An isoleucine on an exposed strand of catabolic 3-dehydroquinase 1 offers a binder both a backbone to pair with and a nonpolar side chain to cover. The starting design, a 76-residue minibinder, lays its third strand alongside this residue and its first helix over it.

Target sequence: MPKSILLINGPNLNLLGTREPHIYGSTTLADVEAASKAHAESLGATLESFQSNHEGAIVDRIQAARGRVDGIVINPGAYTHTSVAIRDALLGVGIPFIELHVSNVHAREPWRHHSYFSDKAAGIIVGLGVYGYRVAVEHVAVNFKELEKANL

Starting binder: GIKEMRSVRLELSDEEARRLLGRFVEADEKYAEEPNWEEPLILFVVRVELDGEEKVIFVPAKSEEELRRFVREILR

The two are predicted to dock like this:
Amino acid sequence: MPKSILLINGPNLNLLGTREPHIYGSTTLADVEAASKAHAESLGATLESFQSNHEGAIVDRIQAARGRVDGIVINPGAYTHTSVAIRDALLGVGIPFIELHVSNVHAREPWRHHSYFSDKAAGIIVGLGVYGYRVAVEHVAVNFKELEKANL
Amino acid sequence: GIKEMRSVRLELSDEEARRLLGRFVEADEKYAEEPNWEEPLILFVVRVELDGEEKVIFVPAKSEEELRRFVREILR
């Protein structure tokens, strides 16, 4: 069976490519999602994407992946530094995940020190811009193992 | 841009691995610098073990020597 990948983007990533594109680039989230899906398919995998500004919606989406998904690529945005709830959801479903950050000037702020995900992530990508999504998707498609799927 | 990907394994204690992984994500002036995409870079797939599981970080650098200097700075 083909590997199934879930791509999650947290708060404010819906603005990717539209805010200060001369600083952050002009590639939109829609562009990233389409390219990520196409790249996964080129490697014989499938990919679904999800973005929300709401912590609970992200928790619910992770829970819905239980028994259905082989790997998660998550860019948690600011929830990186605050969300025990998302951390616990990822651990609870038992799906390995890549923690991903696009270069972000906000990462230099004093309150952005700790990641609730870095000690449990199977892999970490920081500072590669949107290229990081391609690297993450490829790593999951090529290197993650297929998990047993639920029948229900 | 990235001219190649290269795998490197680091033999670290769990404490050192946890420190590396945590600090790799944290905002730090030393580590917030964006890569110069006009230079030829190697994307290092850096493998460590933590709690009996393999973890990876992806680090662009010009050479293995530059990568190892970066790791030493993070672990300091």
């Amino acid at each position: 069976m083909p590997k199934s990948i879930l791509l999650i983007n947290g708060p404010n990533l819906n603005l990717l490519g539209t805010r200060e594109p001369h600083i952050y680039g002009s590639t939109t989230l829609a562009d990233v999602e389409a390219a990520s899906k196409a790249h996964a398919e080129s490697l014989g995998a499938t990919l679904e994407s999800f973005q929300s500004n709401h912590e609970g919606a992200i928790v619910d989406r992770i829970q819905a992946a239980r028994g259905r998904v082989d790997g998660i690529v998550i860019n948690p945005g600011a929830y990186t530094h605050t969300s025990v709830a998302i951390r616990d959801a990822l651990l609870g479903v038992g799906i390995p995940f890549i923690e991903l950050h696009v270069s972000n000037v906000h990462a230099r702020e004093p309150w952005r020190h700790h990641s609730y995900f870095s000690d449990k992530a199977a892999g970490i990508i920081v500072g590669l811009g949107v290229y990081g999504y391609r690297v993450a998707v490829e790593h999951v498609a090529v290197n993650f193992k297929e998990l047993e799927k639920a029948n229900l | 841009g990235i001219k190649e990907m290269r795998s490197v394994r680091l033999e670290l204690s769990d404490e050192e691995a946890r420190r590396l992984l945590g600090r790799f994500v944290e905002a730090d002036e030393k580590y917030a610098e964006e890569p110069n995409w006009e230079e030829p870079l190697i994307l290092f797939v850096v493998r460590v073990e933590l709690d009996g599981e393999e973890k990876v970080i992806f680090v662009p650098a010009k050479s293995e020597e530059e990568l190892r200097r970066f790791v030493r700075e993070i672990l300091r």

All structures and outcomes here are computed predictions, not measurements. Residues numbered above 100 belong to the target, and all others named belong to the binder.

## Candidate 1

Is A27V a change I would regret ordering? Probably; predicted binding gets far worse. Ala27, in the first helix, only grazes the target's Ala107, Glu109 and His113. Valine holds no steady contact, the binder shifts, and Val25 leaves Ile124, though Pro35 and Trp37 find new contacts. Valine's branching near the backbone may suit this helix poorly.

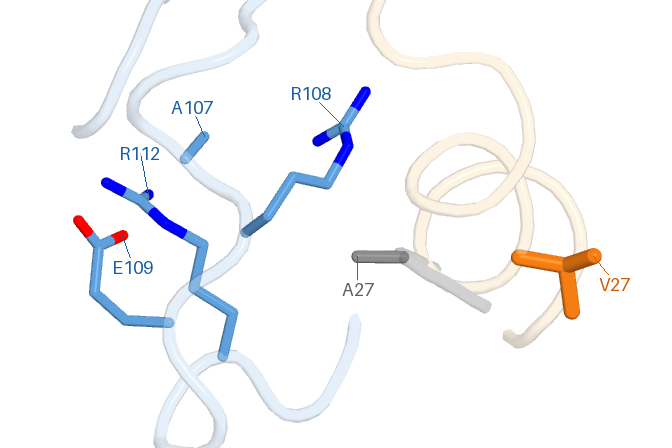
A27V, with the old side chain gray, the new one orange, and target residues Ala107, Arg108, Glu109 and Arg112 blue. Only one of the repeated predictions is pictured each time, with dashes for its possible hydrogen bonds; only those that persist from model to model count as bonds in the text.

## Candidate 2

True or false: E34D/F58V would favor binding. False; it is predicted to disfavor binding strongly. Glu34 in the first helix brushes Ser103, while Phe58 in the third strand pairs with the Ile124 backbone and covers Ile125, Val135 and His139. The variant has no reliable pose. Losing the ring is the likelier cause, but neither change is isolated.

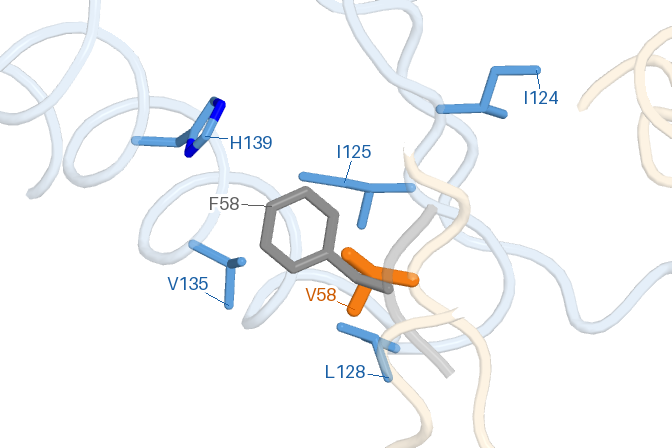
F58V beside target Ile124, Ile125, Val135 and His139.

## Candidate 3

Is A27Y likely to hurt the interaction? No, the modelled interaction stays about the same. Tyrosine gives up alanine's faint contacts and makes no lasting ones. Since this large ring is tolerated, bulk alone seems unlikely to explain the valine result.

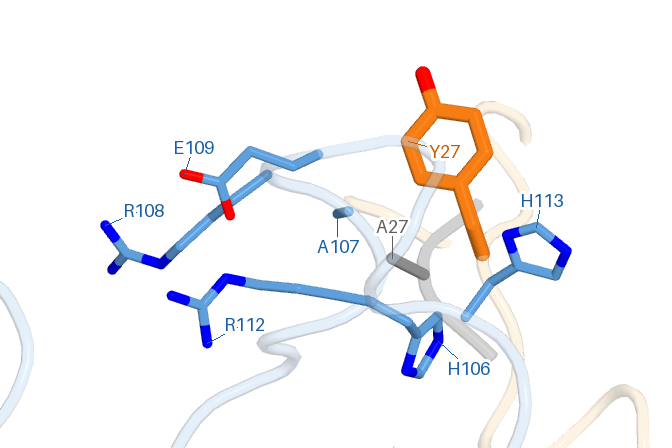
A27Y near target Ala107, Glu109, Arg112 and His113.

## Candidate 4

Would W37L be preferred over the running best? No, the starting design is predicted to bind better. Trp37 rests on the target's Leu128 from a loop, and leucine scarcely reaches it. The smaller side chain probably buries less of that nonpolar surface.

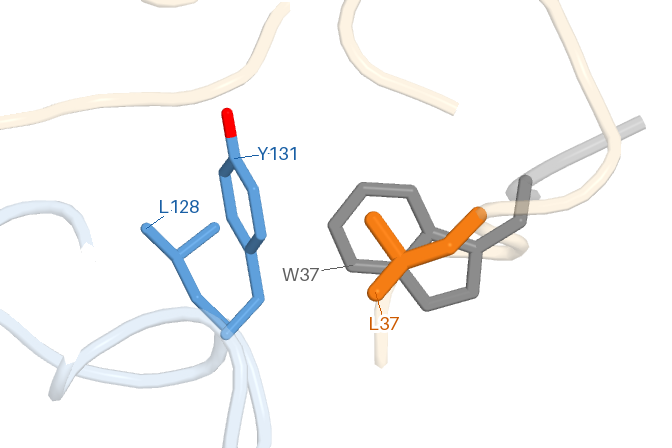
W37L with target Leu128 and Tyr131.

## Candidate 5

How does V56T change affinity? It lowers the predicted affinity. Threonine keeps the third strand's backbone hydrogen bonds to Ala122 and Ile124 but loses valine's packing against His139, while Trp37 gains contact with Tyr131. The two side chains are similar in shape, so the cost plausibly comes from placing a hydroxyl where a methyl fits.

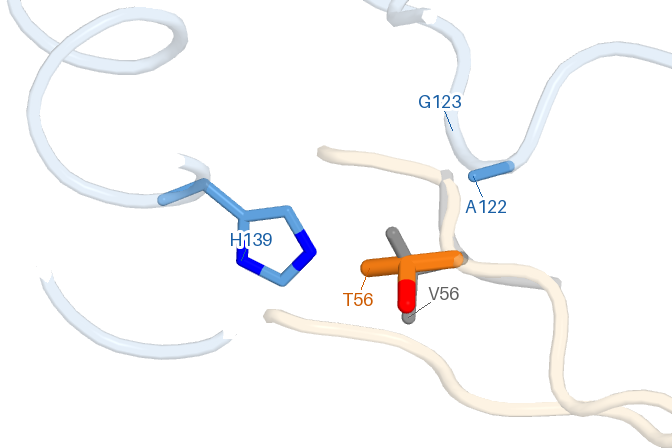
V56T with target Ala122, Gly123 and His139.

## Candidate 6

How would P35I/E65R change engagement with the target? It greatly weakens modelled engagement. Loop residue Pro35 skims Gly127, whereas isoleucine has no stable partner; position 65, in the second helix, has none before or after. The binder shifts, Leu21 gains a backbone hydrogen bond to Ser118, and Val25 leaves Ser115 and Ile124. The contacts do not reveal which change causes this.

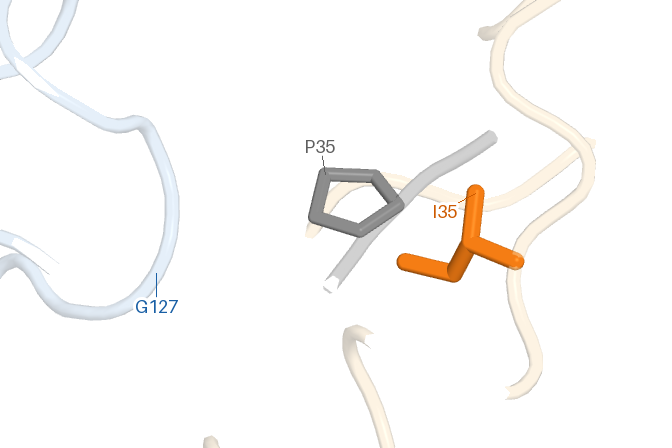
P35I near target Gly127.

## Candidate 7

Would I regret ordering D28M? No, it improves predicted binding and becomes the running best. Asp28 in the first helix has no steady partner, but methionine lies against Val126 and makes a backbone hydrogen bond to Asn104, which Glu29 now also touches. Covering Val126 with a flexible nonpolar chain apparently outweighs Leu21 leaving Ile124 and Val25 leaving Ser115 and Ile124.

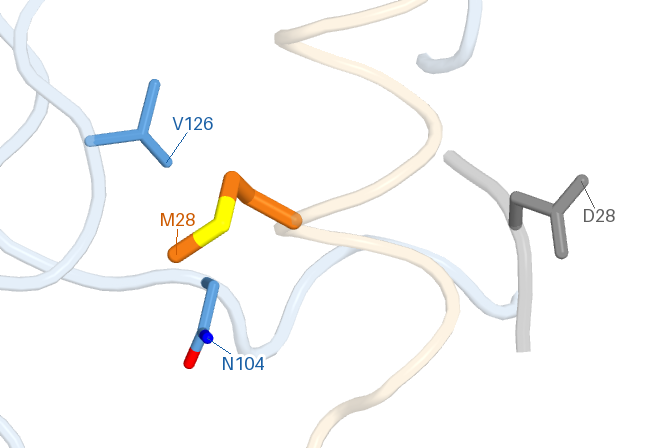
D28M with target Asn104 and Val126, the old binder laid onto the new pose.

## Candidate 8

True or false: added to D28M, E33A/L67A would favor binding. False; predicted binding worsens. Neither helical position holds a target contact before or after, although Trp37 loses Leu128 and Val25 gains Val126. The effect may be indirect, perhaps through the binder's own packing.

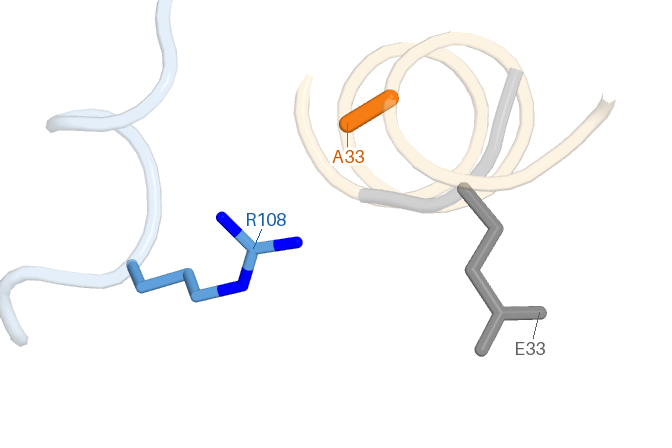
E33A near target Arg108.

## Candidate 9

Could you tell me whether M5R is likely to hurt the interaction? No, it is expected to stay about the same, and the change is set aside. Met5 in the first strand grazes Tyr131; arginine forms a salt bridge with Glu138, while Glu29 loses Asn104. An exposed ion pair may gain little because water already solvates both charges.

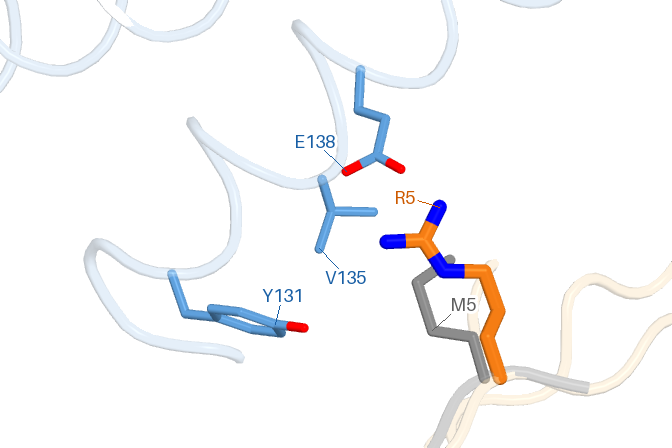
M5R with target Tyr131, Val135 and Glu138.

## Candidate 10

Would F24N be preferred for engaging the target? No, the running best is predicted to bind far better. Phe24 reaches from the first helix across Ile124 and Val126. Asparagine hardly meets either, though Leu21 returns to Ile124. A short polar amide is presumably a poor cover for these hydrophobic side chains.

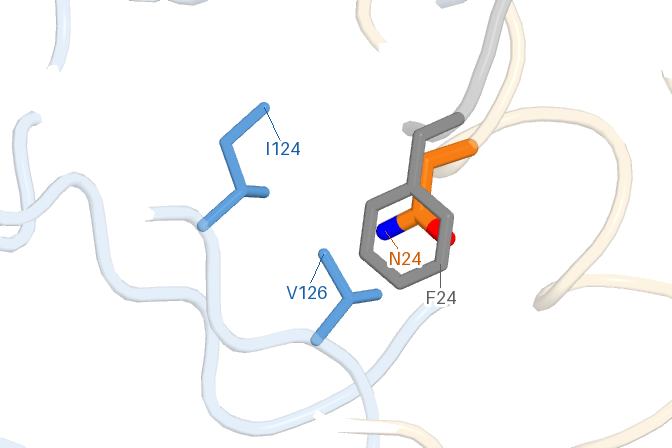
F24N with target Ile124 and Val126.

## Candidate 11

How does F24Y/F58H change affinity? Computed affinity falls sharply, and no dependable pose emerges. Phe24 covers Ile124 and Val126, and Phe58 covers Ile125, Val135 and His139. Both replacements keep a ring but bring polar atoms to largely nonpolar surfaces, which may be costly; their separate effects are unknown.

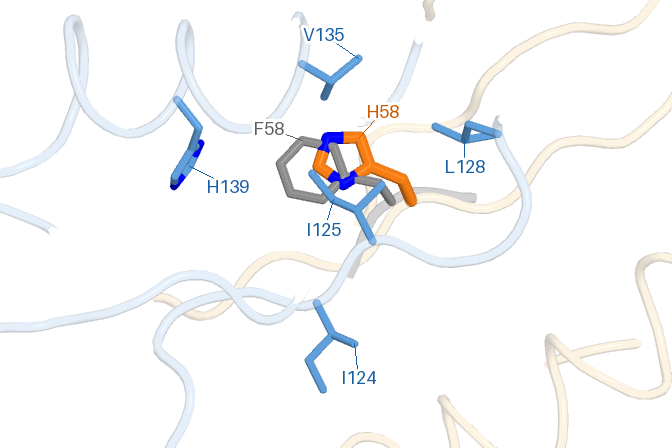
F58H beside target Ile124, Ile125, Leu128, Val135 and His139.

## Candidate 12

How would M5R/P35I change engagement? It strengthens predicted engagement, and both changes join D28M in the running best. Where methionine only brushes Tyr131, Arg5 hydrogen-bonds to it and bridges to Glu138. Val25 and Glu29 also settle against Val126. Position 35 has no steady contact as either residue. Since M5R alone is neutral, Ile35 may help indirectly through loop shape, but its poor showing with E65R suggests that context matters.

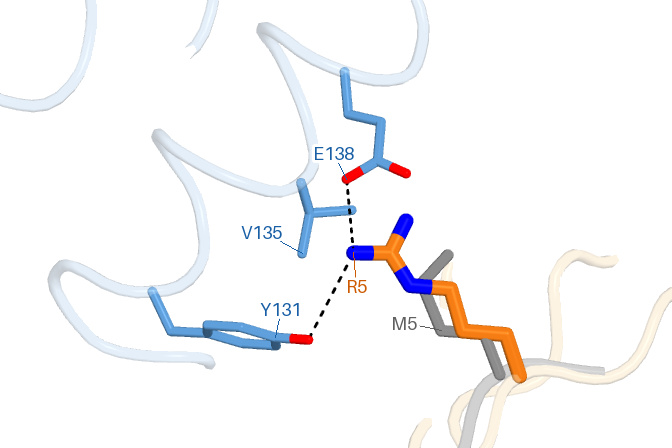
M5R beside target Tyr131, Val135 and Glu138.

## Candidate 13

Is F24M an order I would regret? Probably; predicted binding gets worse. Methionine keeps phenylalanine's contact with Ile124 but misses Val126. Val25 also loses Val126, and Ile57 loses Ile124. Being nonpolar seems insufficient here, and the broad, rigid ring may also support its neighbors' packing.

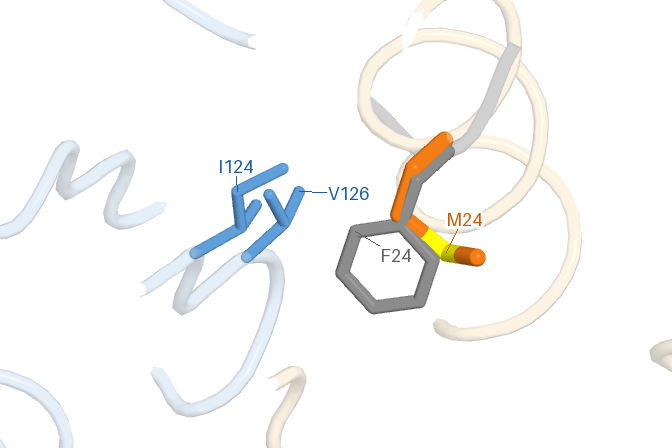
F24M with target Ile124 and Val126.

## Candidate 14

True or false: E29H/L50D would favor binding. False; modelled binding is essentially unaffected. In the first helix, His29 keeps glutamate's contacts with Ala107 and Val126 and adds His101, Ser103 and Asn104. Position 50, in the second strand, only skims Asp119 either way, and Lys55 moves its hydrogen bond from the Ala121 backbone to that of Asp119. The added packing may be worth little, or repulsion between the aspartates may offset it.

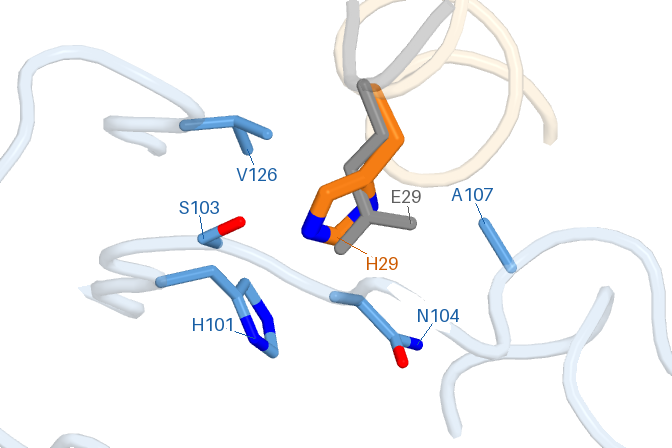
E29H with target His101, Ser103, Asn104, Ala107 and Val126.

## Candidate 15

Is L21V/L43K likely to hurt the interaction? Yes, it is predicted to hurt badly. Position 21 in the first helix trades Ile124 for Ser118. Leu43 in the second strand sits against Leu128 and Val135, whereas lysine merely grazes Tyr131 and Val135. Arg5 also loses its bond to Tyr131. A charge on this hydrophobic patch is a plausible cause, though either change could contribute.

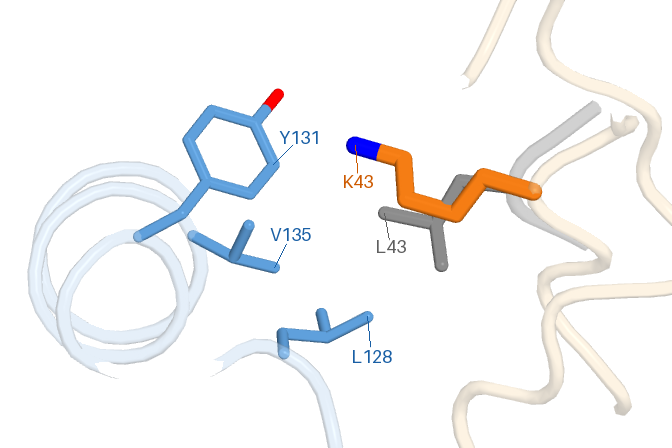
L43K with target Leu128, Tyr131 and Val135.

## Candidate 16

Would E26R be preferred over the running best? No; neither is predicted to bind better. Glutamate and arginine both lean on His113 from the first helix and hydrogen-bond to it. Histidine can donate or accept a hydrogen bond, which may explain why either charge serves.

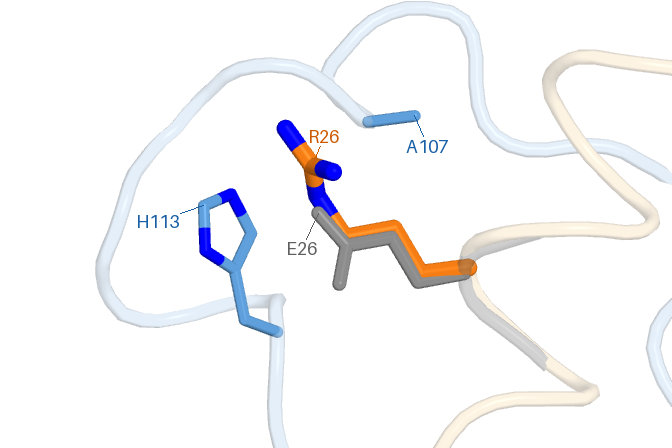
E26R with target Ala107 and His113.

## Candidate 17

How does E33N/F58H change affinity? Expected affinity drops steeply. In the running best, Glu33 now forms a salt bridge with Arg108; asparagine loses it and only brushes Ser103, Asn104 and Val105. His58 retains the backbone pairing and its contacts with Ile125 and Val135 but loses His139. Both losses may matter, and this candidate cannot separate them.

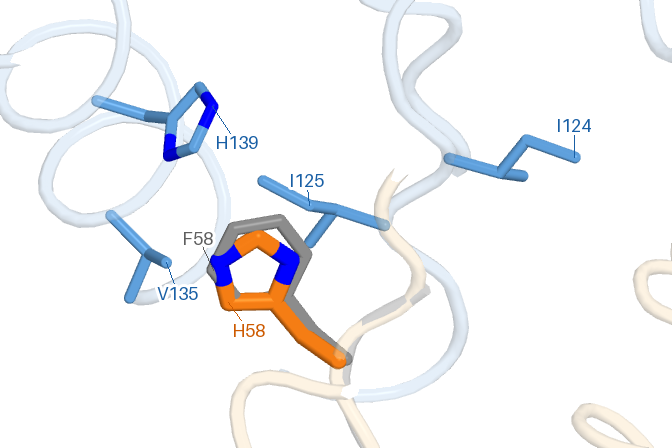
F58H with target Ile124, Ile125, Val135 and His139.

## Candidate 18

How would L21Y change engagement? It weakens computed engagement. Tyrosine keeps leucine's contact with Ile124 and adds Ser118, while Lys55 switches from the Ala121 backbone to that of Asp119. These contacts do not clearly explain the loss, particularly as the same switch accompanies the neutral E29H/L50D.

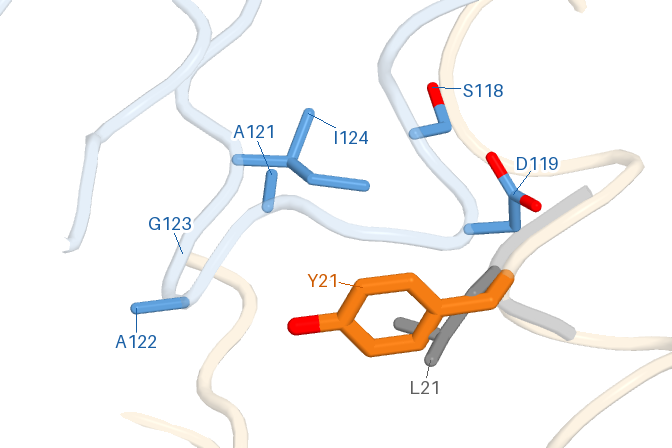
L21Y with target Ser118, Asp119, Ala121 and Ile124.

## Candidate 19

Would I regret ordering F24I/F58R? Probably; predicted binding is far worse, with no trustworthy pose. The rings covering Ile124 and Val126 on one side of the target strand, and Ile125, Val135 and His139 on the other, are both removed. A smaller branched residue and a charged one presumably fit these surfaces poorly, but the blame cannot be divided.

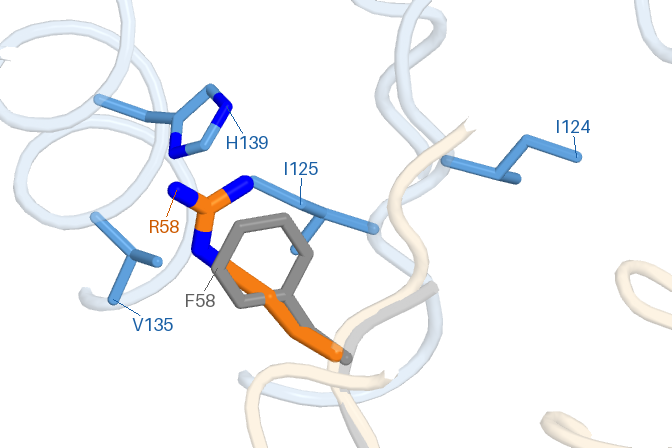
F58R with target Ile124, Ile125, Val135 and His139, the variant laid onto the earlier design's pose.

## What the predictions favor

The best design is candidate 12, which carries M5R/D28M/P35I and is predicted to bind far better than the start.

Final binder: GIKERRSVRLELSDEEARRLLGRFVEAMEKYAEEINWEEPLILFVVRVELDGEEKVIFVPAKSEEELRRFVREILR

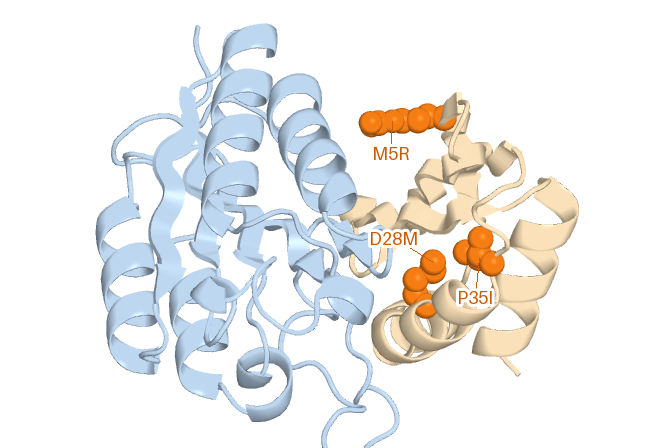
The final complex, with the target pale blue, the binder pale orange and the side chains that differ from the start as orange spheres.

The predictions favor a binder that pairs with the target's strand at Ala122 and Ile124 and surrounds that pairing with nonpolar side chains. Val56 and Phe58 supply the backbone bonds, and valine is preferred to threonine beside His139. Phenylalanine is the best residue tried at 24, spanning Ile124 and Val126, supported by leucine at 21 and methionine at 28. Phe58 and Leu43 appear worth keeping against Val135, though they are only ever changed alongside other positions.

At the rim, the predictions favor Arg5 against Tyr131 and Glu138 when Ile35 accompanies it, and tryptophan over leucine at 37 in the starting design. Position 26 accepts a long side chain of either charge. They argue against valine at 27, against replacing either central phenylalanine, and against bringing polar or charged groups onto the hydrophobic patches around the target's strand.